Student: The target is a DUF2493 domain-containing protein from an unclassified Roseobacter: MFEAKELLNRHDREQAERNKVEGPKIAITGDADAKDCREIYRILDQTFAKYPDMVLCHKGHGKGVERIAATWARNNKVRQILFRPNWQGHGKAAPFKANDAIIAAKPIGALIFGGNGVAINLGQKAEANGIKVGEFTAE

The starting nanobody, numbered sequentially, is: QVQLQESGGGLVQAGGSLRLSCAASGSTSDITRMGWYRQAPGKQRELVAVIGVFSTTYADSVKGRFTISRDNAKNTVYLQMDSLRPEDTAVYYCNALSGPLGDSEYWGQGTQVTVSS

Co-folded model of the target and the binder:
């Protein structure tokens, strides 16, 4: 009971924080094994130049494209919204459900750097909802 | 700044084939999508095929007959057009989108494709 109550309160706080963030949302994901930040930084710099009040949306992955993008956002003082997968609630479907949450937040665009199933899924869902998609390589 | 140079247009009999090429030069590292559009006399410009890093899109009217491909090392896109029909007669334009979400758009001058009966 106590731990379930704490999990619900954390979820509510995270949702409230997502609702407070203003500015055009840019989703990003890609290859979890990517190590080269140069192309990712170049593309993010271009996006930031066009949308200086942008908010970066991603799943908070601790590796690859999302880790590199999170570092970029901190270095450039760009706010981030994290849509962390709920593995306890959704198991293997968790990252796909997190993609649904990203799309539901109505980003103006999605940047996809390489990838496989989960990354492709975000791009497909974005396109199906009329959200612009940029595709790039990752190394 | 991107410049697009098209080649490969011409006159061909129905049932024949042509291969269009479009070479991009200039600031090409920012190109995210390239493709082909066409415009027949008295009609609006229409999508033929587009290629990104992971995906391709074809107009329904050309699926199974046209194939788009890309050589990233040469910054060149190709359109292989097979089983050509008189209805494919048009000016074909190369298109490139630059910037993360296609923020800048570049067009070639167009190349005429004429398919005779």

How does it sit?

Tutor: All structures and binding effects here are computed, not measured. In CDR2, the binder's V53, F54 and S55 hydrogen-bond to the target's strand residue E135. In CDR1, R33 forms a salt bridge with the target's E127. In CDR3, P100 rests on the target's helical I43 and Q46, L101 on its G109, L111 and K132, and D103 pairs with its K50.

Student: The binder's T56 and T57 make no steady contact. Does T56S with T57N improve binding, or is it a liability?

Tutor: It improves predicted binding, and this variant becomes the current lead. Neither new residue holds a steady contact, so the contacts don't explain why.

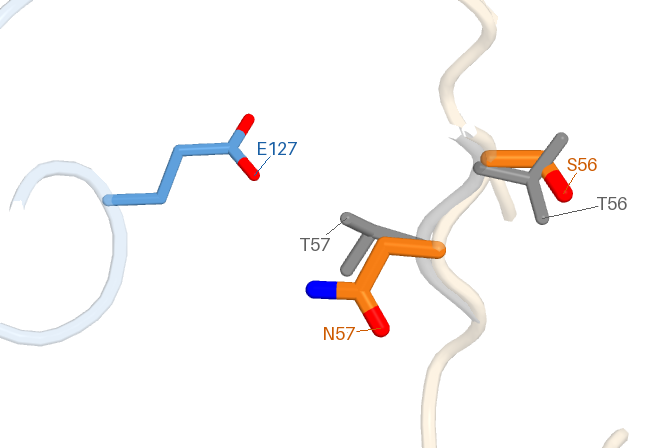
T56S and T57N near the target's E127, with old side chains gray, new ones orange and target residues blue. Only one of the repeated predictions is pictured each time, with dashes for its possible hydrogen bonds; some don't hold up in repeat predictions, and the text doesn't count them.

Student: G52 grazes the target's E135, while D103 meets its K50 and Y51. Is G52K with D103E an upgrade or a downgrade?

Tutor: A large predicted upgrade, so both are carried forward. K52 packs on E135 and pairs with E127, which R33 releases. E103 lies against K50 and Y51, and S55 gains a backbone hydrogen bond to E135. Filling the space beside two target acids with a lysine plausibly helps, though neither mutation is isolated.

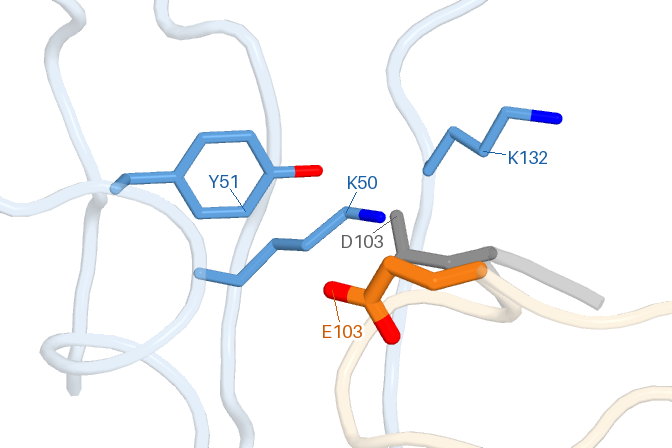
D103E beside the target's K50, Y51 and K132.

Student: K52H changes that lysine, and L101Q the leucine on the target's L111. Is the pair neutral for binding?

Tutor: No, it's predicted to be highly detrimental, with no reliable pose. Histidine is shorter and mostly uncharged, and glutamine brings polarity to a greasy patch; either could be responsible.

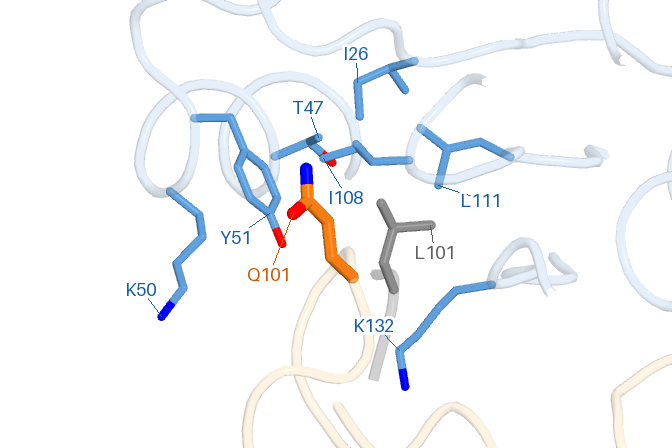
L101Q, overlaid on the earlier pose, near the target's I26, L111 and K132.

Student: S55 hydrogen-bonds to the target's E135, and E103 leans on its K50 and Y51. Is S55A with E103K tolerated without loss of affinity?

Tutor: No, predicted affinity drops sharply and the placement becomes uncertain. Alanine lacks serine's hydroxyl, and lysine may be repelled by K50.

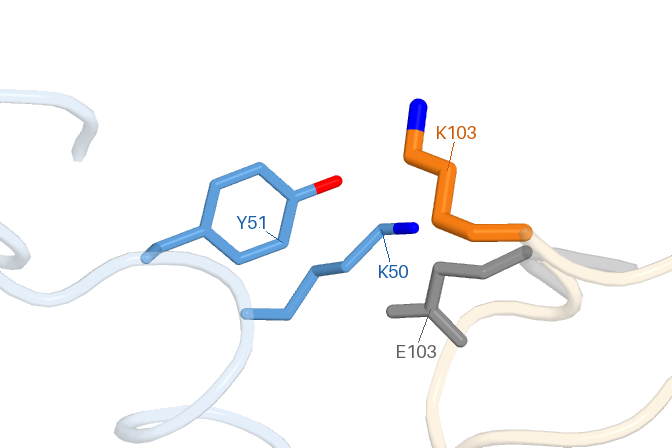
E103K beside the target's K50 and Y51.

Student: D30 pairs with the target's R42, P100 sits on its I43 and Q46, and S55 and E103 are as before. Do D30E, S55L, P100G and E103W together help or hurt?

Tutor: They hurt badly in the prediction, leaving no dependable pose. Glycine may loosen CDR3 and leucine cannot replace the hydroxyl, but blame can't be assigned individually.

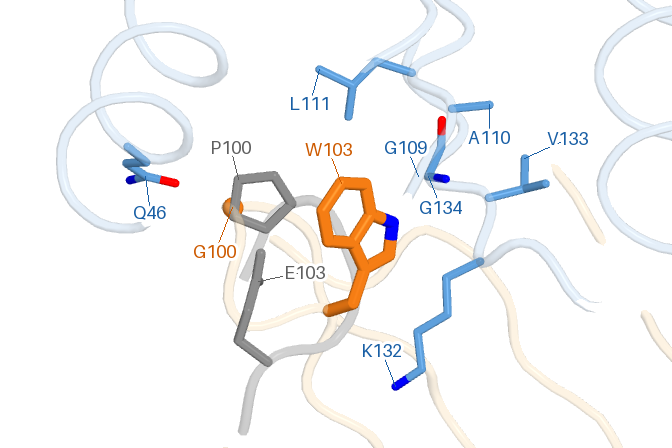
E103W and P100G, with the target's Q46, L111 and K132.

Student: K52 pairs with the target's E127, and V53 lies along its E135 and F136. Upgrade or downgrade for K52G with V53S?

Tutor: A steep predicted downgrade. S53 still touches both and bonds to E135's backbone, but G52 hardly reaches the target, and F54 and S55 lose their backbone bonds to E135. Smaller side chains probably leave CDR2 poorly supported.

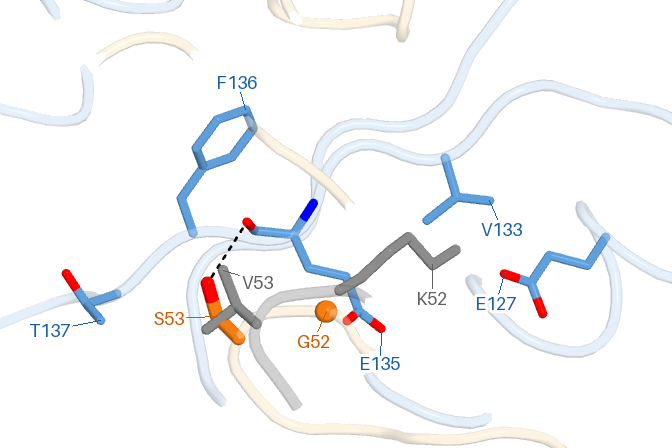
V53S and K52G near the target's E127, E135 and F136.

Student: Back to D30, on the target's R42, and P100, on its helix. Is D30M with P100I a neutral change?

Tutor: No, the modelled binding is far weaker. I100 adds contact with F136, and the binder's K52 and E103 gain salt bridges. However, M30 abandons R42 and the binder's T32 leaves F136. Losing the charge pair or proline's rigidity may outweigh those gains.

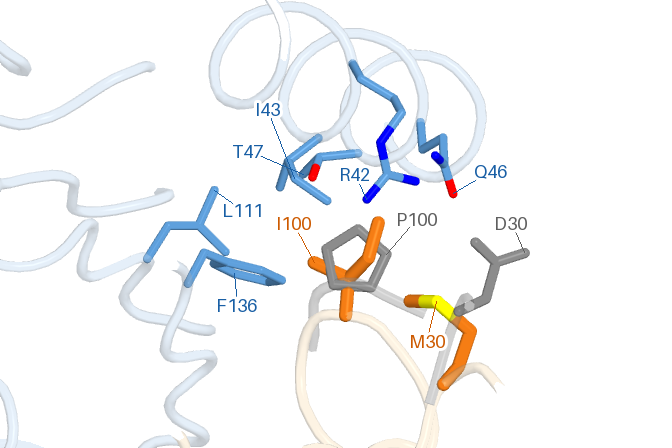
P100I and D30M with the target's R42, I43, Q46 and F136.

Student: F54 packs on the target's G114 and E135, and N57 just brushes its E127. Are F54N and N57A tolerated?

Tutor: No, much predicted affinity is lost. N54 touches T137 instead, and A57 holds nothing steadily. The D30 salt bridge, T32's packing and V53's backbone bond also go, suggesting that a small polar residue at 54 seats the binder differently.

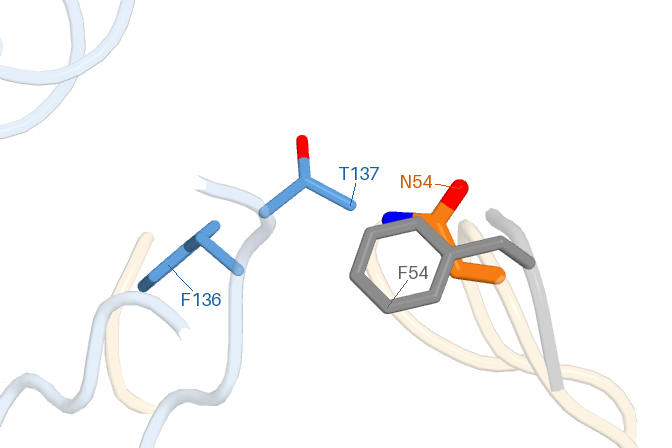
F54N, with the old binder overlaid on the new pose, by the target's F136 and T137.

Student: N57L and P100Y change the residues by the target's E127 and on its I43 and Q46. Improvement or liability?

Tutor: A serious liability, as computed. L57 still only skims E127. Y100 reaches I43, T47, L111 and F136, even hydrogen-bonding to T47, but the binder's D30, T32 and E103 lose their contacts with R42, F136 and K50. The ring may crowd its neighbors out of place.

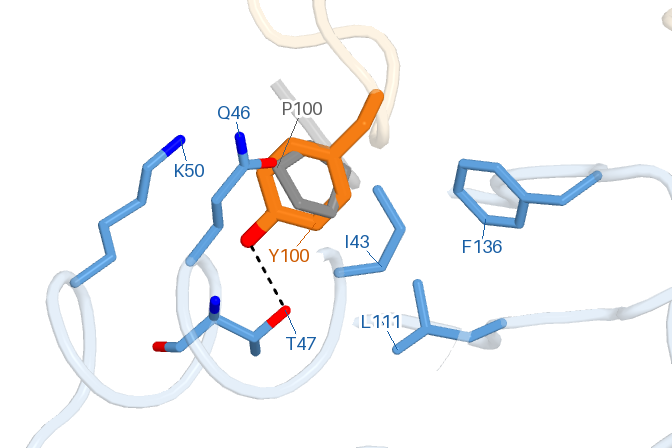
P100Y among the target's I43, T47, L111 and F136.

Student: T32 touches the target's F136, K52 its E127 and E135, F54 its G114 and E135, and E103 its K50 and Y51. Are T32I, K52T, F54L and E103W an upgrade or a downgrade?

Tutor: A predicted upgrade, and all four enter the current lead. I32 and L54 both pack on F136, T52 hydrogen-bonds to E135, and W103 covers T47, K50 and Y51. V53 and S55 give up backbone bonds to E135, so broader nonpolar packing probably compensates. Evidently lysine isn't required at 52, and tryptophan can fit at 103.

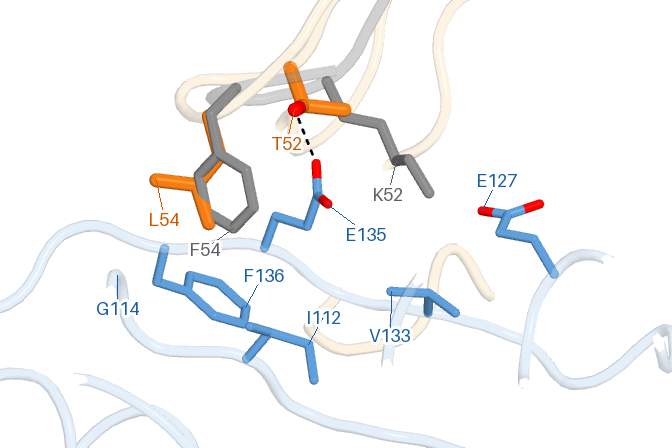
F54L and K52T near the target's G114, E135 and F136.

Student: L54 now covers the target's G114, E135 and F136, while P100 remains on its helix. Is L54A with P100L neutral?

Tutor: No, it's expected to be very damaging, and no convincing pose emerges. Alanine likely leaves a gap, while leucine removes proline's constraint on the loop.

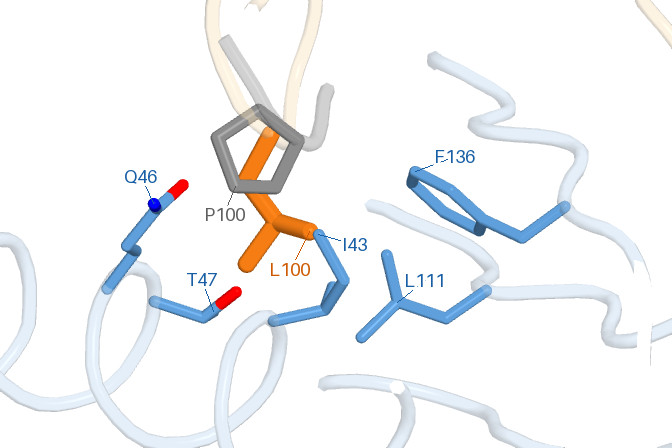
P100L, overlaid on the earlier pose, by the target's I43, Q46 and F136.

Student: R33 again pairs with the target's E127, and S55 bonds to its E135. Is affinity preserved with R33N and S55H, plus L54W and P100A at the sites just discussed?

Tutor: No, it falls heavily in the prediction. N33 loses E127, H55 scarcely meets E135, W54 misses F136, and A100 trades its packing for a backbone hydrogen bond to Q46. Several losses probably add up.

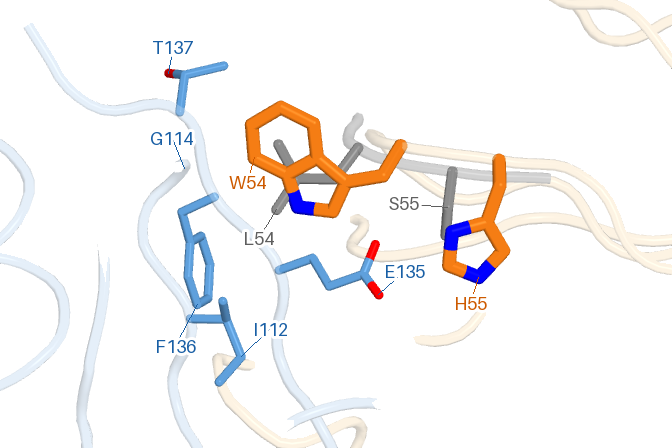
L54W and S55H beside the target's G114, E135 and F136.

Student: V53 rests on the target's F136 and T137, with L54 alongside; L101 covers its L111, and W103 its T47, K50 and Y51. Do V53W, L54Y, L101Q and W103Y improve binding?

Tutor: They're a major predicted liability, with no trustworthy placement. Bulky rings might crowd CDR2, and glutamine again replaces a well-packed leucine.

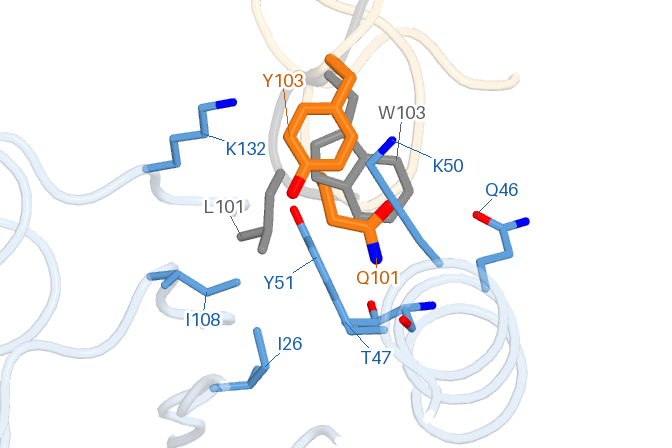
L101Q and W103Y, overlaid on the earlier pose, near the target's I26, K50 and Y51.

Student: I32 sits on the target's F136, and W103 on its T47, K50 and Y51. Upgrade or downgrade for I32L with W103E?

Tutor: A large computed downgrade. L32 keeps F136 and adds G134. E103 touches K50 and hydrogen-bonds to Y51 but misses T47, while S55 loses its bond to E135 and P100 leaves I43. Glutamate suited an earlier lead, so its value may depend on the surrounding residues.

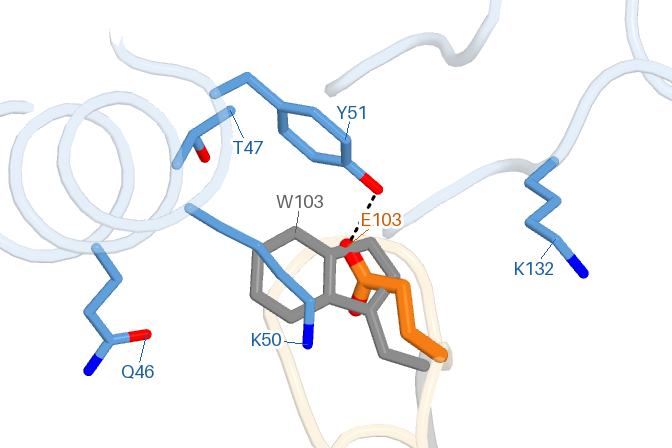
W103E beside the target's T47, K50 and Y51.

Student: I32T and L101N replace the residues on the target's F136 and on its G109, L111, K132 and V133. Is that neutral?

Tutor: No, predicted binding is far worse and the pose is unresolved. Earlier leads accommodated T32, which casts suspicion on polar N101 without proving the case.

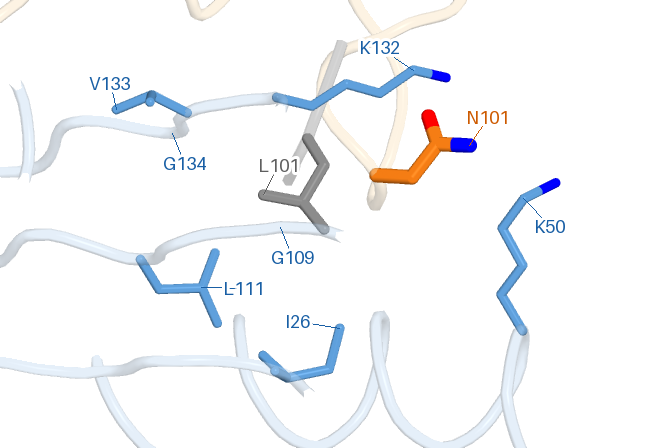
L101N, overlaid on the earlier pose, near the target's G109, L111 and K132.

Student: T52 bonds to the target's E135, V53 and L54 share its F136, and W103 spans its T47, K50 and Y51. Are T52R, V53R, L54V and W103Y tolerated?

Tutor: No, modelled affinity declines greatly. R52 pairs with E127 and E135, and R53 and V54 make backbone bonds to E135. But V54 loses leucine's packing, Y103 retains only K50, and L101 leaves K132 and V133. The new polar contacts apparently can't repay the lost packing.

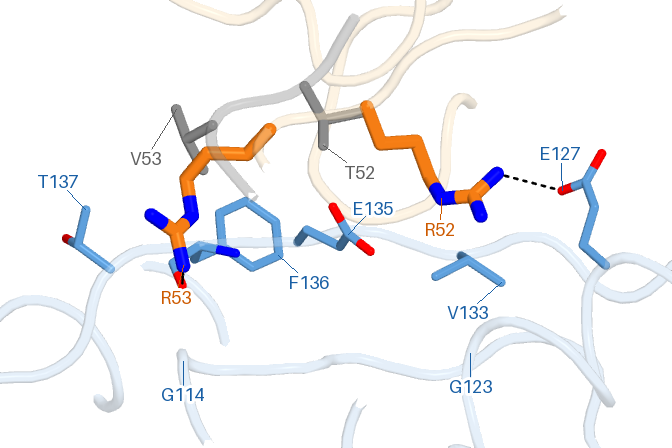
V53R and T52R near the target's E127, E135 and F136.

Student: Which design is best overall, and what does this target want?

Tutor: The lead combining T32I, G52T, F54L, T56S, T57N and D103W has a confidently modelled interface and far better predicted binding than the start: QVQLQESGGGLVQAGGSLRLSCAASGSTSDIIRMGWYRQAPGKQRELVAVITVLSSNYADSVKGRFTISRDNAKNTVYLQMDSLRPEDTAVYYCNALSGPLGWSEYWGQGTQVTVSS

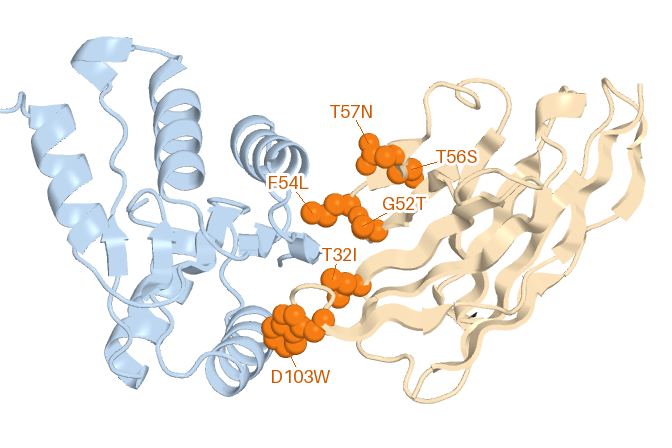
The final complex, with the target pale blue, the binder pale orange and side chains differing from the start as orange spheres.

Tutor: The predictions favor medium nonpolar side chains around the target's F136, supplied by I32, V53 and L54, and hydroxyls at binder positions 52 and 55 for its E135. CDR3 does best with proline at 100 against the helix, leucine at 101 over L111, and tryptophan at 103 across T47, K50 and Y51. D30 and R33 complement the target's R42 and E127.

Since mutations always come in groups, individual preferences are inferences. The predictions argue against replacing P100, making 101 polar, shrinking 54 below leucine, putting positive charge beside the target's K50, or sacrificing packing for extra salt bridges.